A nanobody against a Clostridiaceae helix-turn-helix regulator

Our target was a helix-turn-helix transcriptional regulator from Clostridiaceae, possibly a single domain of it: MQTDNKKIIGANIKKARKSKSMTQLEVAEKINISRNYLSDLENGRYAPSSEKLLLLAKCLELDVNKILKQIEM

The starting nanobody, numbered sequentially like the target, was: QVQLVESGGGLVQAEGSLRLSCLVSGDPSSVYGIGWYRQAPGKQREFVARINLIGDTNYADSVRGRFTISKDNSKKTLYLQMGSLQPEDTAVYYCRLFSLSDYWGQGTQVTVSS

Computed backbone of the complex, before any changes:
Amino acid sequence: MQTDNKKIIGANIKKARKSKSMTQLEVAEKINISRNYLSDLENGRYAPSSEKLLLLAKCLELDVNKILKQIEM
Amino acid sequence: QVQLVESGGGLVQAEGSLRLSCLVSGDPSSVYGIGWYRQAPGKQREFVARINLIGDTNYADSVRGRFTISKDNSKKTLYLQMGSLQPEDTAVYYCRLFSLSDYWGQGTQVTVSS
């Protein structure tokens, strides 16, 4: 069964956001995207560009190596 | 189209050194990282090293301290500097691009003689 990389990335973003007790709106405003777009990313409907993933990683202290390890499966 | 081409493999004596290169051609979108894997005959392919889009590196325990991953973005090239090579490092080494799609190179053979 093929791995769905969008869903892996989205789940990690959502988990990191919730662990910092931040709303989607707060995060979206910090990195200058719409709340709807962040919701789409978190639900795995879209994958972030490299630029947006970098901004999310800085904002949320996202563990990118953990994400890539999960994609490696 | 995105392609990964490894080079730099060959035959080397134990305790020797070798540098692998991986040229990334095309215009990959949403690149989250790039790395090296290896597969010895009769074994499963295993992780060797990775560098992510932030610049953080990660290494398999078996190569930590002996191998160094690096990249040159201007040349679109990933490197693996391999030192203190041992016969158990003998394998086909593959470059992998971490993106929405999996991109793999065709591999380059590294053979370490005792």

All structures and binding outcomes here were computed, and none was checked by experiment.

We began with two mutations in the nanobody, N to T at position 52 in CDR2 and F to R at position 98 in CDR3. Predicted affinity decreased sharply. N52 had hydrogen bonded to the target's N65 and rested against V64, while F98 had lain against the target's L68 and E72. The candidate could not be placed reliably on the target, and the two effects could not be separated.

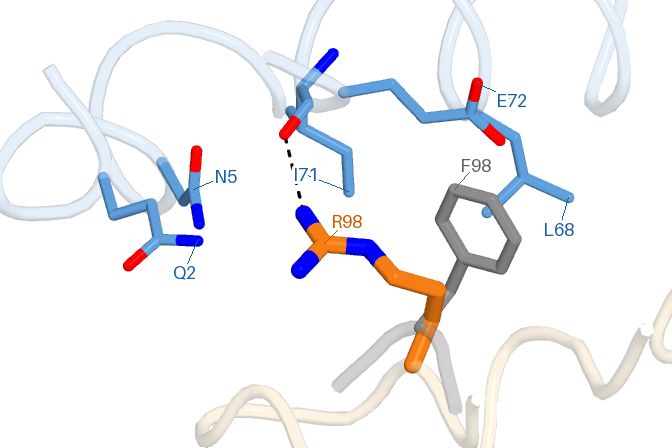
F to R at position 98 near target L68, I71 and E72, with the old side chain gray, the new one orange and target residues blue. Dashes in these pictures mark polar contacts in a single prediction; the text counts only contacts that most of the models share.

From the starting design again came N to Y at position 52 and D to G at position 56, both in CDR2. This pair was predicted to impair binding severely. D56 had only grazed the target's N65, whereas N52 had hydrogen bonded to it. A bulky ring may have been a poor substitute for that small amide, but no dependable pose emerged to show it.

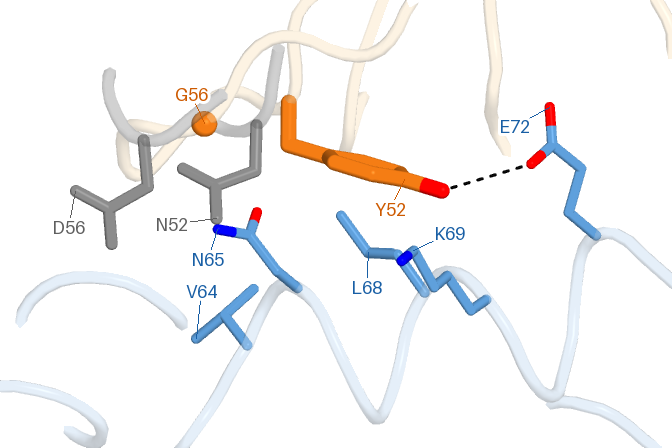
N to Y at position 52 and D to G at position 56, near target V64, N65 and L68.

Next were G to K at position 33 in CDR1 and L to A at position 100 in CDR3, together expected to reduce affinity greatly. G33 had sat at the edge of the target's L68. L100 had leaned on target A47, with its backbone bonded to N5. Lysine might have crowded the interface, or alanine left a gap; the binding geometry was too uncertain to say.

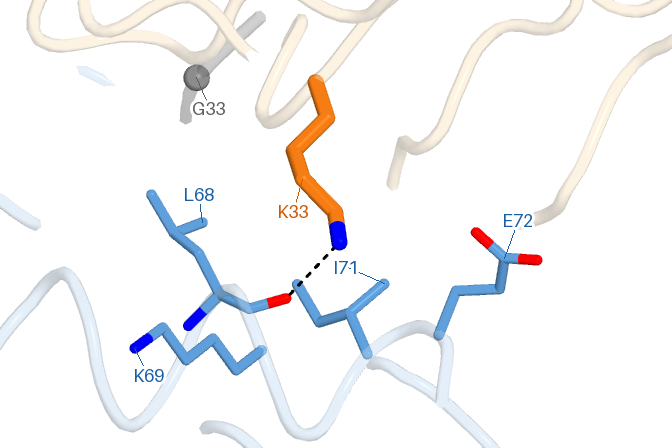
G to K at position 33, near target L68, I71 and E72.

With Y to H at position 32 in CDR1 and R to I at position 96 in CDR3, predicted affinity again decreased steeply, and no convincing complex formed. Y32 had nestled against the target's I9 and L53 while hydrogen bonding to the P48 backbone, and R96 had lain along target E72. Histidine offers less hydrophobic surface and isoleucine no charge, so either could have mattered.

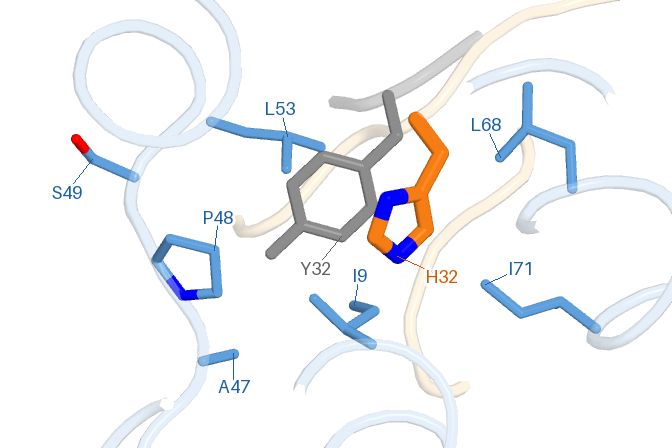
Y to H at position 32, overlaid on the earlier pose, near target I9, P48 and L53.

A single CDR1 mutation, S to N at position 30, left predicted affinity about the same. Asparagine bonded to the target's P48 backbone just as serine had, so the two seemed interchangeable here. The starting design remained the current lead.

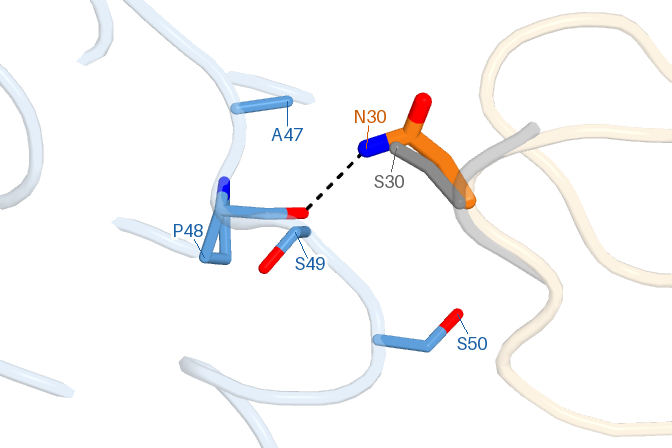
S to N at position 30, near target P48, S49 and S50.

Then came S to Y at position 30 with Y to F at position 32, which was predicted to impair binding. Y30 spread over the target's A47, P48 and S49, and F32 still met target I9 and L53, but neither retained its hydrogen bond to the P48 backbone. The nanobody's S29 picked up bonding to target S50, apparently too little to compensate. We kept neither mutation.

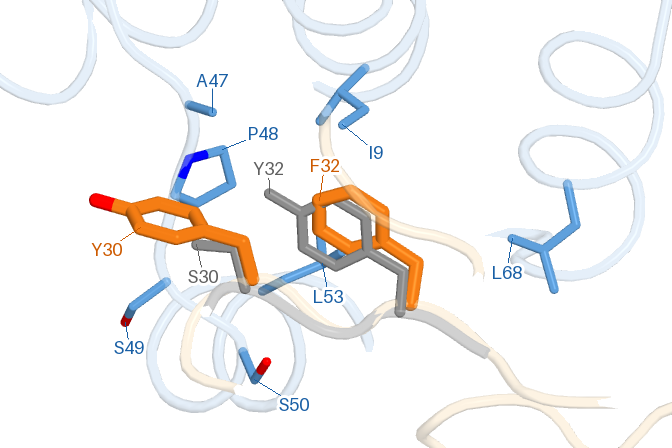
S to Y at position 30 and Y to F at position 32, near target I9, P48 and L53.

D to E at position 56 was expected to leave affinity essentially unchanged. The longer acid only brushed the target's N65, as the shorter one had, and aspartate stayed.

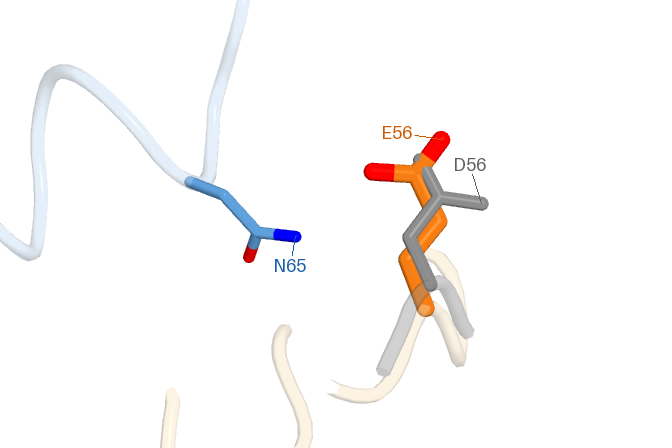
D to E at position 56, beside target N65.

The next candidate combined S to N at position 30 with R to N at position 50 in CDR2. Predicted affinity increased, and this became the current lead. N30 preserved the bond to the target's P48 backbone. R50 had lain on target L68 and formed a salt bridge with E72; N50 instead hydrogen bonded to N65, and the nanobody's F98 lost touch with E72. Since the position 30 mutation had been neutral alone, position 50 was the likelier source of the gain. Perhaps a compact amide fitted this helical surface more comfortably than a long arginine, even without the charge pairing.

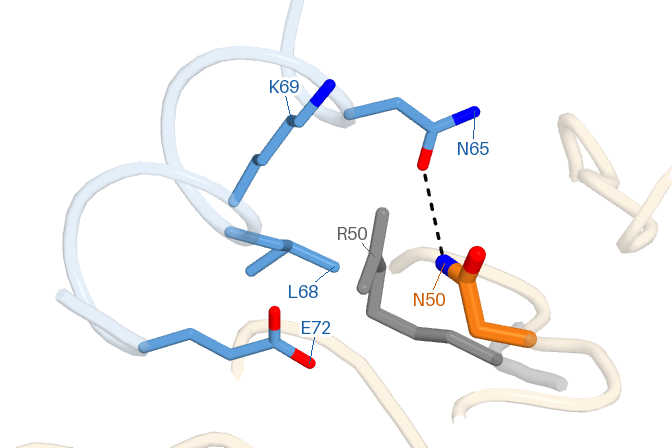
R to N at position 50, near target N65, L68 and E72.

On that background, F to R at position 98 by itself was expected to reduce affinity substantially. Phenylalanine had rested on the target's L68. Arginine still touched it, bonded to its backbone and added a salt bridge to E72, while the nanobody's N50 lost its bond to target N65. An aromatic ring probably covered this partly hydrophobic patch better than a charged group, and the mutation was dropped.

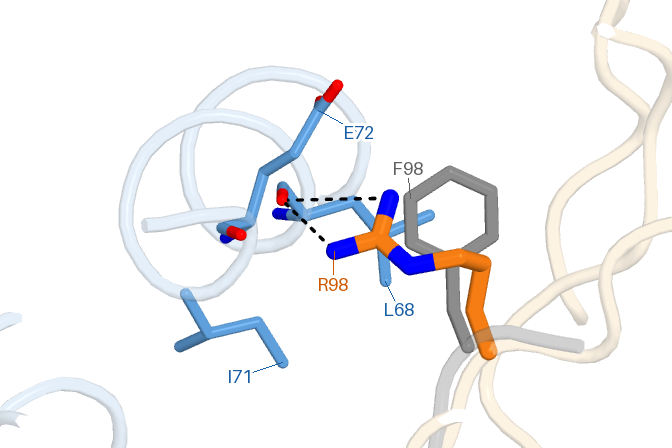
F to R at position 98, near target L68, I71 and E72.

G to S at position 33 was predicted to improve binding, and it joined the current lead. Where glycine had hardly reached the target's L68, the serine hydroxyl hydrogen bonded to E72, and the pose shifted. The nanobody's N30 left target P48 to lie against S49 and bond to the S50 backbone. Its V31 lost a backbone bond to target S50, and its Y32 traded target I9 for M1. The gain could have come from the new hydroxyl, the reseating, or both.

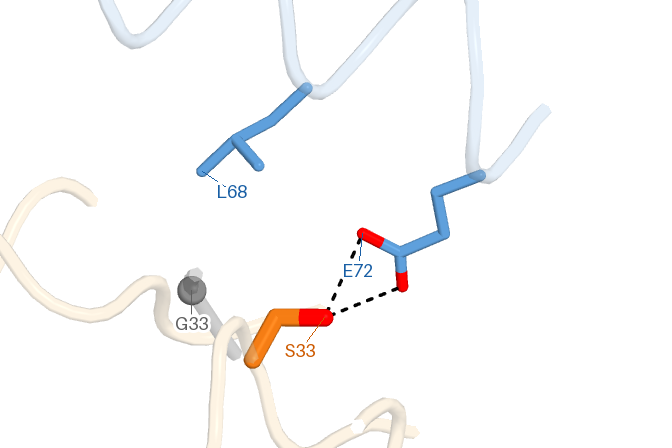
G to S at position 33, near target L68 and E72.

When we changed N to H at position 30, predicted affinity decreased markedly. Histidine still lay against the target's S49 but lost the bond to the S50 backbone, and a new contact between nanobody I54 and target L54 did not make up for it. As with tyrosine earlier, a ring here seemed unable to reach the backbone as a small polar group could. N30 stayed.

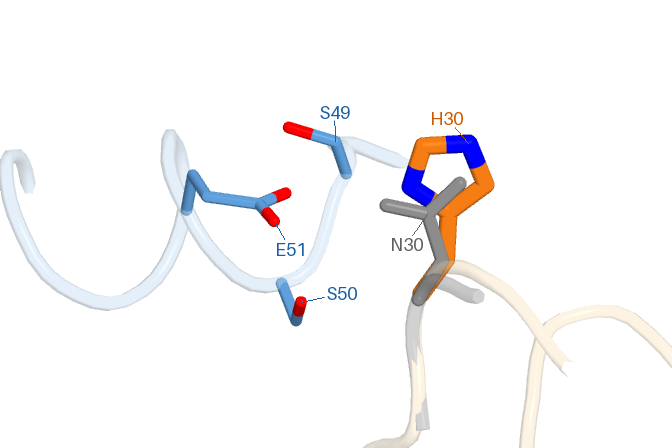
N to H at position 30, near target S49, S50 and E51.

D to Y at position 56 and N to W at position 58, both in CDR2, were expected to reduce affinity. In the current lead D56 now hydrogen bonded to the target's N65, whereas Y56 merely leaned on it. N58 had skirted target N65 and K69, and W58 lay across K69 and M73. The added aromatic surface may not have repaid the lost polar bond, and neither mutation was retained.

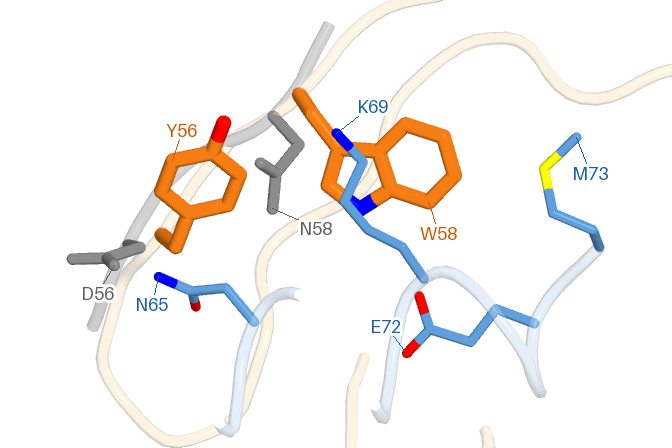
D to Y at position 56 and N to W at position 58, near target N65, K69 and M73.

For I to L at position 54 in CDR2, predicted affinity held roughly steady. Leucine maintained the contact with the target's V64 and also reached target L54. Either hydrophobic shape seemed acceptable, and isoleucine remained.

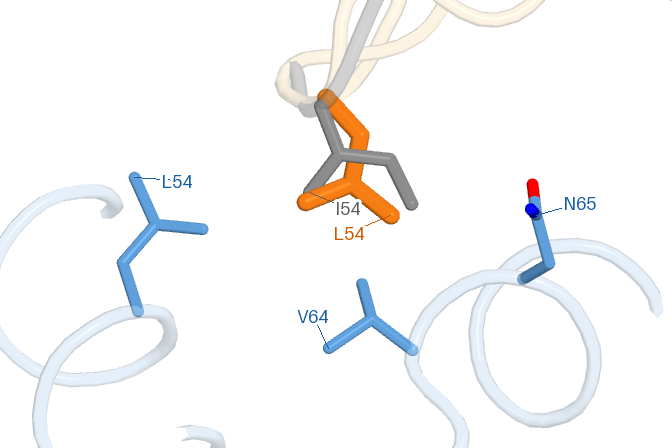
I to L at position 54, near target L54 and V64.

S to G at position 99 in CDR3 was expected to enhance affinity, and it was carried forward. Both residues only skimmed the target's M1, so the contacts did not explain the gain. Glycine may have let the loop settle more easily between the nanobody's F98 and L100.

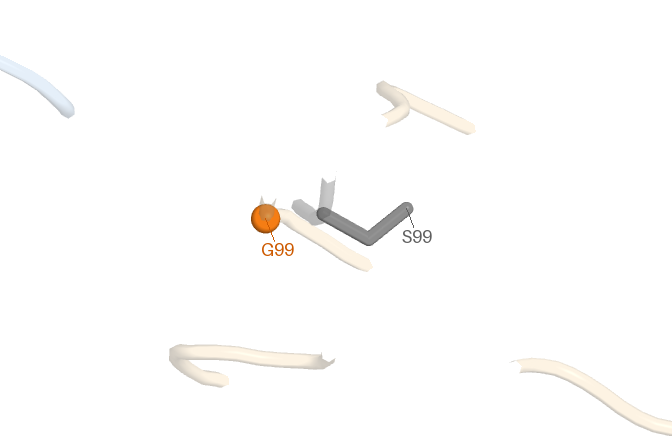
S to G at position 99, with no target residue near enough to be drawn.

N to T at position 50 with N to G at position 52 was predicted to impair binding badly. In the current lead, N50 hydrogen bonded to the target's E72 and N52 to its N65. Removing both amides plausibly cost CDR2 its polar footing, though the candidate yielded no trustworthy pose and was set aside.

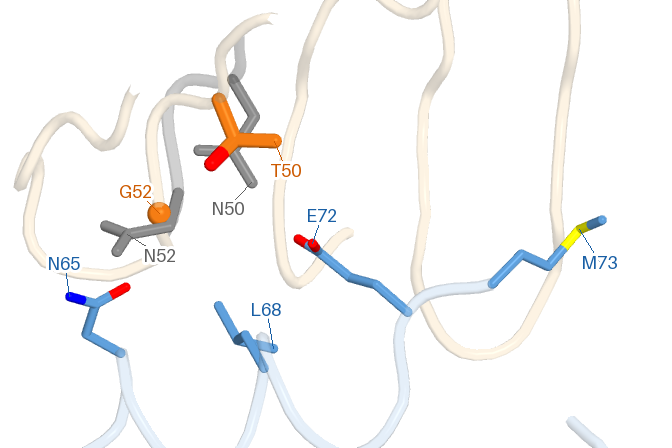
N to T at position 50 and N to G at position 52, near target N65, L68 and E72.

With S to N at position 33 and L to Q at position 53 in CDR2, predicted affinity decreased drastically, and the placement was again unresolved. S33 had bonded to the target's E72, and the nanobody's L53 had sat against target S50, L53 and L54. Asparagine may have been too large for the first site, or glutamine too polar for the second. Neither was adopted.

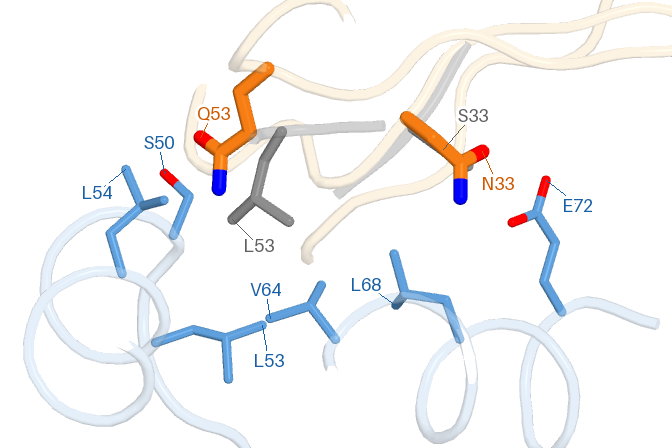
S to N at position 33 and L to Q at position 53, overlaid on the earlier pose, near target L53, L54 and E72.

The best design therefore carried S to N at position 30, G to S at 33, R to N at 50 and S to G at 99. Its interface was modelled with confidence, and its predicted affinity was far above that of the start.

Its sequence was: QVQLVESGGGLVQAEGSLRLSCLVSGDPSNVYSIGWYRQAPGKQREFVANINLIGDTNYADSVRGRFTISKDNSKKTLYLQMGSLQPEDTAVYYCRLFGLSDYWGQGTQVTVSS

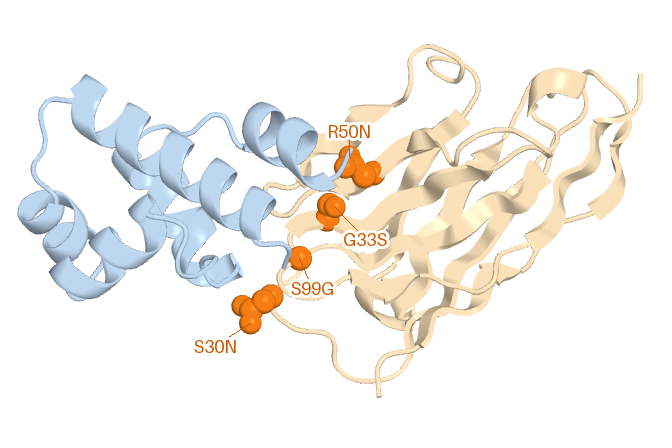
The final complex, with the target pale blue, the nanobody pale orange and the side chains that differ from the start as orange spheres.

So what did this target want? The predictions favored hydrophobic cover for its helices, supplied by nanobody Y32 against target L53, L68 and I71, nanobody L53 and I54 around target L54 and V64, and nanobody F98 over target I71 and E72. Around that cover they favored hydrogen bonds, mostly from compact side chains. The nanobody's S33, Y37 and N50 met target E72, with R96 reaching its backbone, and the nanobody's N52, D56 and N58 met target N65. Its N30 and Y32 held the target backbone at S50 and P48, while its L100, beside the flexible G99, reached target M1 and A47.

The predictions argued against rings at position 30 and against arginine at 50 or 98, despite the salt bridges to target E72. More tentatively, because these mutations came only in pairs, they discouraged replacing Y32, N52 or L53 in the nanobody, enlarging position 33 beyond serine, or putting bulky aromatics at 56 and 58.